The binder, a nanobody, covers a largely hydrophobic surface of helices and loops on a DNA-binding protein from Pseudomonadota, along with that protein's C-terminal tail. All structures and binding effects here are computed estimates that no experiment has tested.

Target sequence: MDTEGFDPQKLHGAPPLMPWPKFAEWIGMGDEPIVVRTWLDRGYLPSQKVGKRTMVNVALLHQQLLEQEWTL

Starting nanobody: QVQLQESGGGLVQPGGSLRLSCAASGFTIIVALSYWVRQAPEKGLEWVSTIRAFGGATYYKDSVKGRFTVSRDNAKNTLYLQMNSLKPEDAAQYYCATAGFIGNRLESYRGQGTQVTVSS

Structure prediction before any mutation:
């Protein structure tokens, strides 16, 4: 499984909530989008329901994980 | 239930190489920030290397740049640290650690470590 092509800079223009198939395309996994659904079902990604749809919470992901630096 | 298990430590001569492994379960490392820290006797924890979630950008402590390579195998859900040109100052207990979401909370975990010894 490969996230080739993912660029953290792309998150600066992304919507704060994203449908999971679009998130899969965005991280370079458009050919296996069901993997992202499985991650959501297992609680491995931050999420929010909008109506009956489960959305990836891209804002929270960016704020708490993708912008962090781990240096001394 | 998140678990991290390090392996691959051992005794090596100066200039030698080792590859450390960190097998993860209870989450997928693709979605987590993963890193290696080390602790020498009578010293505090020292950050060594980081690999970011998804795109996998890597970062290194200055003293290990060019000698160490962090990587992951997403299919095996395993983080690696390739250590080349080992020096006596690299001897330490090495730990892998992650930060990732469980639900909507960011959680952190650390393994129990694997010992690296460098001696002639």
């Amino acid at each position: 499984m490969d996230t080739e092509g993912f660029d953290p800079q792309k998150l600066h223009g992304a919507p704060p909530l994203m449908p999971w198939p679009k998130f899969a395309e965005w991280i370079g996994m458009g050919d296996e989008p069901i993997v992202v659904r499985t991650w959501l079902d297992r609680g491995y990604l931050p999420s929010q329901k909008v109506g009956k749809r489960t959305m990836v919470n891209v804002a929270l992901l960016h704020q708490q994980l993708l912008e962090q630096e781990w240096t001394l | 239930q998140v678990q991290l298990q390090e392996s691959g430590g051992g005794l090596v001569q100066p200039g030698g190489s080792l590859r450390l492994s960190c097998a993860a379960s209870g989450f997928t490392i693709i979605v987590a920030l993963s890193y290696w820290v080390r602790q020498a006797p009578e010293k505090g924890l020292e950050w060594v290397s980081t690999i970011r979630a998804f795109g996998g950008a890597t970062y290194y402590k200055d003293s290990v740049k060019g000698r160490f390579t962090v990587s992951r195998d997403n299919a095996k859900n395993t983080l690696y640290l390739q250590m080349n040109s080992l020096k006596p100052e690299d001897a330490a207990q090495y730990y892998c650690a992650t930060a990732g979401f469980i639900g909507n909370r960011l959680e952190s975990y650390r393994g129990q470590g694997t010992q690296v010894t460098v001696s002639s």

Residues are numbered sequentially along each chain, without an antibody scheme. Initially, CDR1 lies against target W39 and Y44, CDR2 reaches target F23 and I27, and CDR3 covers target P46 and L60.

## Step 1

Can the variant with L33->N and A99->R out-bind the starting design? Yes, it is predicted to, and both edits carry forward.

In CDR1, L33 rests on target W70, whereas N33 hydrogen-bonds to the target backbone at Q64 and E67. In CDR3, A99 only grazes the surface, while R99 gains a salt bridge to target E67 and a backbone hydrogen bond to Q64. Polar pairing plausibly helps, though the pose shifts and neither edit is isolated.

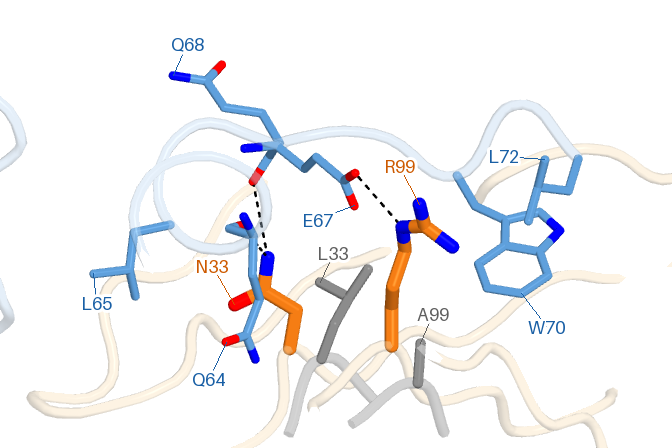
L33->N and A99->R near target Q64, E67 and W70, with old side chains gray, new ones orange and target residues blue. These views use one predicted model apiece and draw its polar contacts as dashes; the text follows the consensus of the predictions, so the two can differ.

## Step 2

Does binding get worse or better with Y35->H, F54->Y and G55->P? Far worse, by prediction.

Binder Y35 contacts target E69 and W70, while CDR2's F54 sits among target F6, F23, I27, W39 and L65. The variant cannot be placed reliably. A hydroxyl may suit that oily pocket poorly, and proline may distort the loop at G55.

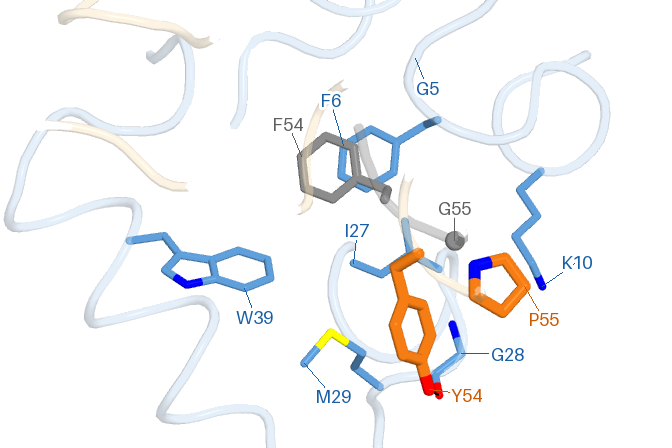
F54->Y and G55->P near target F6, I27 and W39.

## Step 3

Do I30->L and F101->M make the binder stick better? No, predicted binding is much worse.

Binder I30 touches target W39, and CDR3's F101 covers target P46, L60, L61 and Q64. No dependable pose emerges, but flexible methionine may be a poor substitute for a broad, flat ring.

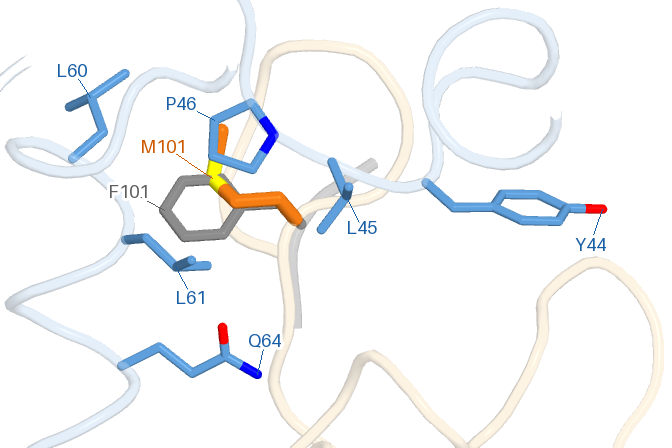
F101->M, laid onto the earlier pose, near target P46, L60 and L61.

## Step 4

Does binding rise after T28->P, I30->L and A97->F? Yes, predicted binding rises, making this the best design so far.

P28 keeps threonine's contacts with target W39 and Y44, and L30 stays on W39. Binder position 97 moves from target W70 to L72 as the pose shifts, and binder G26 regains a backbone hydrogen bond to target Y44. Proline may stiffen CDR1 usefully, but the gain belongs to the combination.

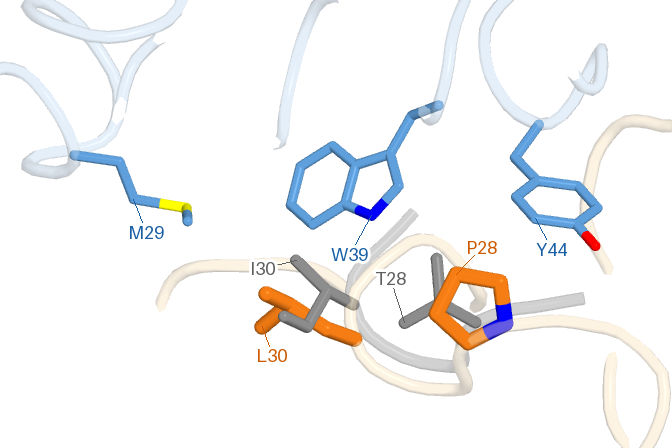
I30->L and T28->P near target W39 and Y44.

## Step 5

Do V31->P and R99->K improve recognition of the target? No, modeled recognition is about the same, so neither is kept.

Binder V31 touches target W39, Y44 and L45, while P31 retains only W39. R99 makes little contact in the current pose, whereas K99 hydrogen-bonds to target T71. The loss and gain may cancel.

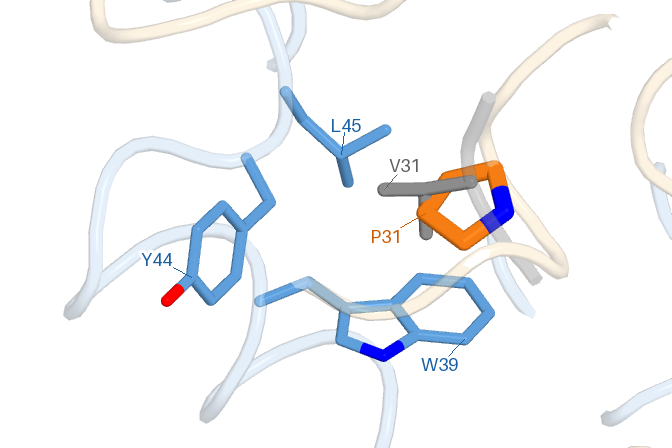
V31->P near target W39, Y44 and L45.

## Step 6

Can the variant with V31->G, R52->D and F101->W out-bind the best design so far? No, it is predicted to fall far short.

With no credible pose, the reasons are inferred. Glycine removes V31's hydrophobic side chain, aspartate cannot donate R52's hydrogen bonds to the target backbone at L66 and Q68, and tryptophan may crowd F101's site.

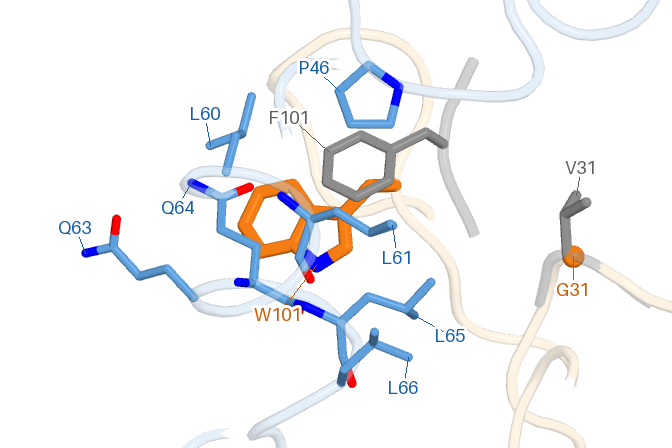
F101->W and V31->G, laid onto the earlier pose, near target P46, L61 and L65.

## Step 7

Is binding better or worse with V31->I and F54->Y? Much worse, as modeled.

Y54 hydrogen-bonds to the backbone of target Y44 but loses phenylalanine's contacts with target F23 and I27. In the shifted pose, I31 leaves target W39 and L45. The new hydrogen bonding apparently cannot repay the lost packing.

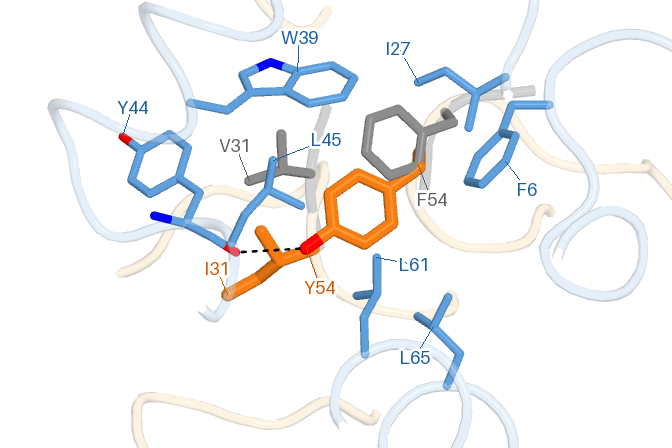
F54->Y and V31->I near target I27, W39 and Y44.

## Step 8

Do P28->V, N33->L and R99->F give a tighter hold? No, the computed hold is far weaker.

The variant finds no convincing placement. Leucine's side chain cannot reproduce N33's hydrogen bond to the backbone of target L65, and valine may loosen CDR1 beside target W39 and Y44.

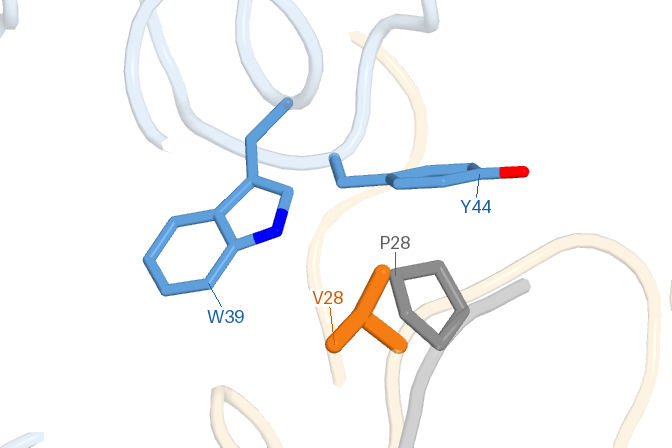
P28->V near target W39 and Y44.

## Step 9

Does binding increase after P28->W and F101->L? No, it is predicted to fall sharply.

Tryptophan may be too bulky where P28 meets target W39 and Y44, and leucine may cover target P46, L60 and L61 less fully than F101. The new contacts are too uncertain to check either idea.

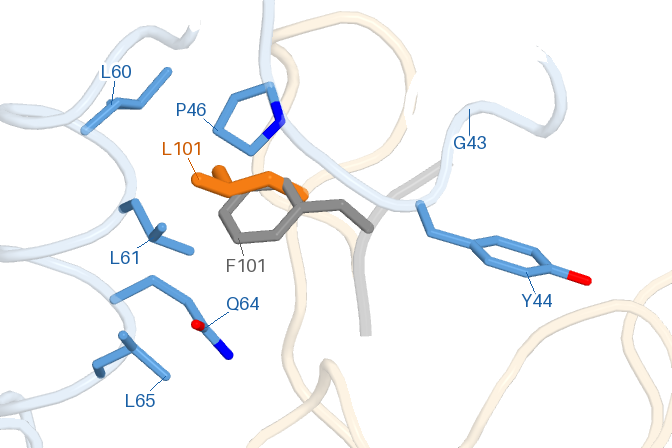
F101->L near target P46, L60 and L61.

## Step 10

Do N33->T and R52->N confer better recognition? No, predicted recognition worsens.

N33 and R52 hydrogen-bond to the target backbone, whereas T33 and N52 engage the side chains of target Q68 and E69. The pose shifts and binder F101 loses target P46 and L60, which may be the real cost.

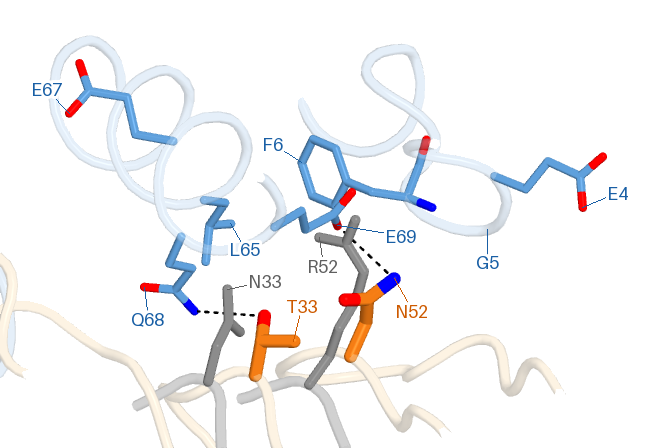
R52->N and N33->T near target L65, Q68 and E69.

## Step 11

Can the variant with P28->A and F54->I beat the best design so far? No, its modeled binding is far weaker.

A28 retains proline's contacts with target W39 and Y44. I54, however, touches only target L65, giving up F23, I27 and L61 as the binder shifts. This suggests an underfilled pocket, although alanine may contribute too.

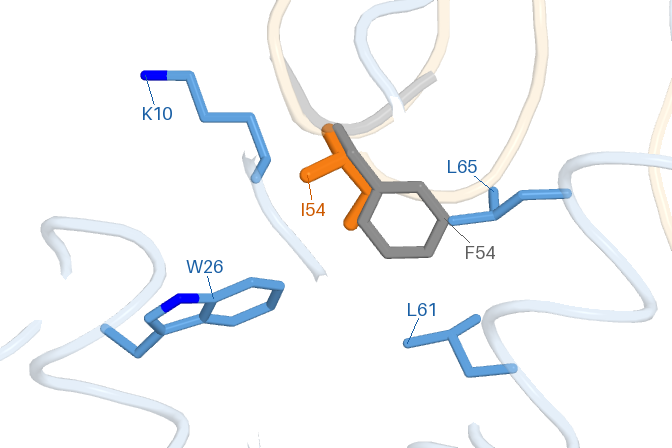
F54->I, with the old binder laid onto the new pose, near target L61 and L65.

## Step 12

Does binding get better or worse with L30->I and F97->A? Worse, according to the prediction.

These edits undo step 4 except for P28. Binder position 30 still touches target W39, while position 97 returns from target L72 to W70, and binder R52 loses its bond to target L66. L30, F97 or both therefore appear to help.

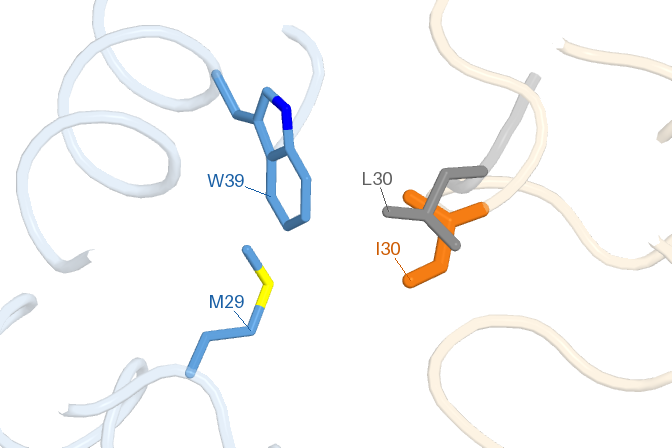
L30->I near target M29 and W39.

## Step 13

Do L30->F, R52->N and R99->L make the binder stick better? No, it is expected to stick much less well.

Phenylalanine may crowd target W39 where L30 fits, and replacing both arginines removes positive charge near the target's acidic tail. Without a trustworthy pose, both explanations are tentative.

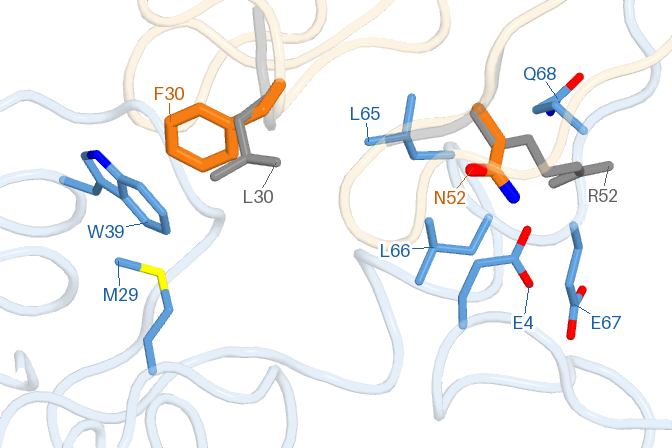
R52->N and L30->F, laid onto the earlier pose, near target W39, L66 and Q68.

## Step 14

Does binding rise after P28->L, L30->V and N33->R? No, computed binding drops steeply.

P28 and L30 both lean on target W39, and N33 bonds to the backbone of target L65. The variant's placement is unresolved, but long arginine may not fit where compact asparagine does.

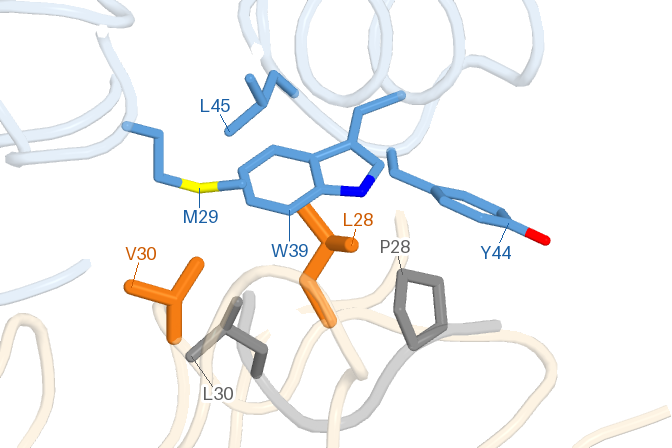
P28->L and L30->V near target W39 and Y44.

## Step 15

Do R52->N and G55->S improve recognition? Yes, predicted recognition improves, and both edits carry forward.

N52 bonds to the target backbone at E67, replacing arginine's bonds at L66 and Q68. G55 has no steady contact, while S55 lies against target F6 and P8. The pose shifts, bringing binder V31 and N33 onto target Q64. Since R52->N also appears in two losing variants, its value may depend on the accompanying edits.

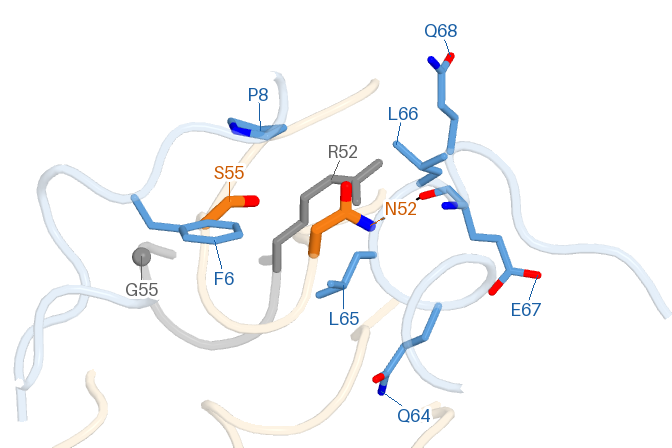
R52->N and G55->S near target F6, P8 and E67.

## Step 16

Can the variant with Y59->R, G103->P and N104->V out-bind the best design so far? No, it trails badly in predicted binding.

P103 touches target Y44 but loses glycine's backbone hydrogen bond with target G43. V104 gives up asparagine's bond to target S47 and its packing against P46 and L60. Binder position 59 moves from target Q68 to W70. Losing the CDR3 anchors may explain why the binder adopts a different pose.

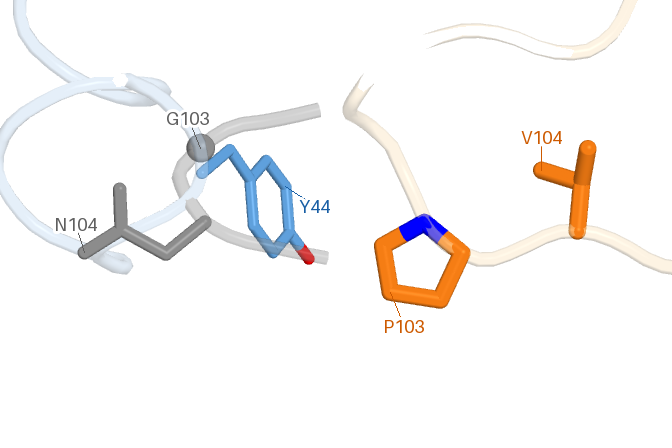
N104->V and G103->P, with the old binder laid onto the new pose, near target Y44.

## Step 17

Is binding worse or better with P28->K, V31->Y and F101->E? Far worse, as computed.

No reliable pose results. Glutamate would put a charge against target P46, L60 and L61, where F101 packs, and burying it is probably costly. Lysine and tyrosine may also crowd target W39.

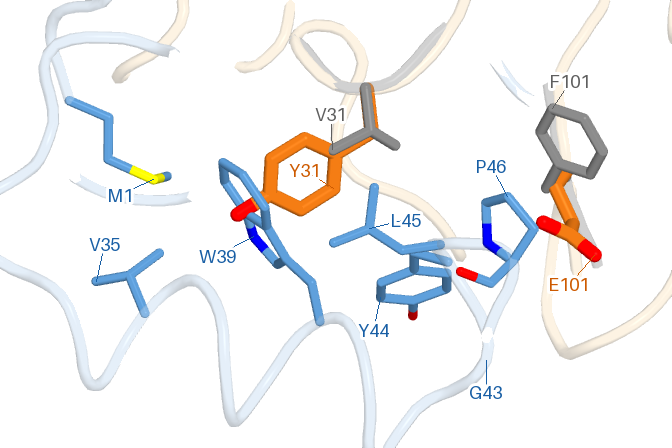
F101->E and V31->Y, laid onto the earlier pose, near target W39, Y44 and P46.

## Step 18

Do P28->L, A53->S and F54->Y strengthen the binder's grip? No, the predicted grip is much weaker.

A53 only brushes target Q64 and L65, while F54 nestles among target F23, I27, W39 and L45. The new arrangement is uncertain, but added hydroxyls may again be unwelcome around this pocket.

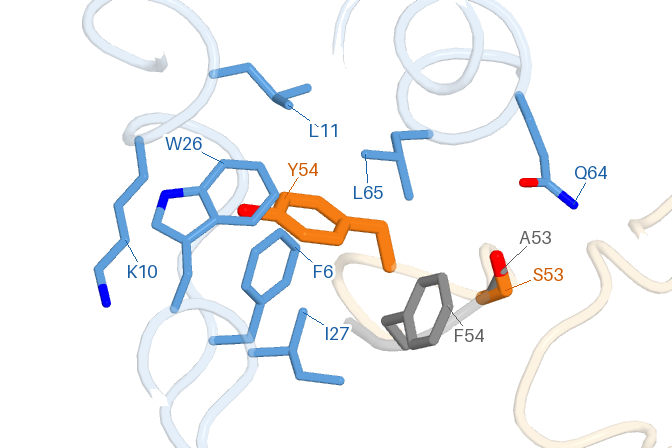
F54->Y and A53->S, laid onto the earlier pose, near target F6, I27 and L65.

## The final design

The best design comes from step 15 and carries T28->P, I30->L, L33->N, R52->N, G55->S, A97->F and A99->R. It is predicted to bind far better than the start, with moderate confidence in its modeled interface.

Final sequence: QVQLQESGGGLVQPGGSLRLSCAASGFPILVANSYWVRQAPEKGLEWVSTINAFSGATYYKDSVKGRFTVSRDNAKNTLYLQMNSLKPEDAAQYYCFTRGFIGNRLESYRGQGTQVTVSS

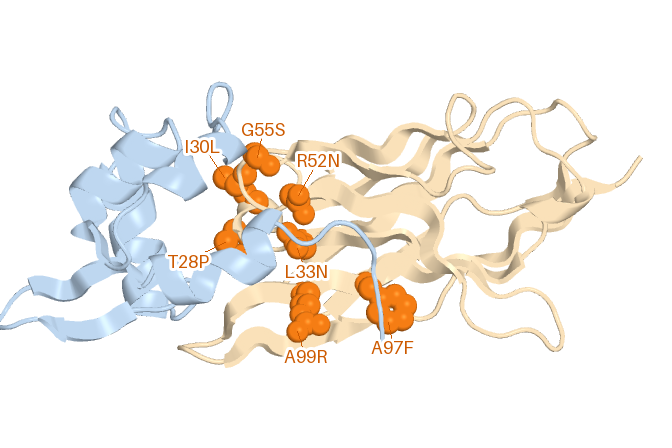
The final complex, with the target pale blue, the binder pale orange and side chains that differ from the start as orange spheres.

## What this target wants

The predictions favor phenylalanine at binder position 54, against target F23 and I27, and at 101, over target P46, L60 and L61. They favor modest nonpolar side chains at binder 28, 30 and 31 around target W39, and a small serine at 55 beside target F6 and P8.

Along the tail, binder N33, N52 and R99 supply hydrogen bonds and positive charge to target E67, while binder Y35, W47 and F97 surround target W70. Binder G103 and N104 fasten CDR3 to the target backbone.

The predictions argue against replacing either phenylalanine, putting bulky or charged residues beside target W39, or breaking CDR3's hydrogen bonds to the target backbone. Every step combines edits, so each of these preferences remains an inference.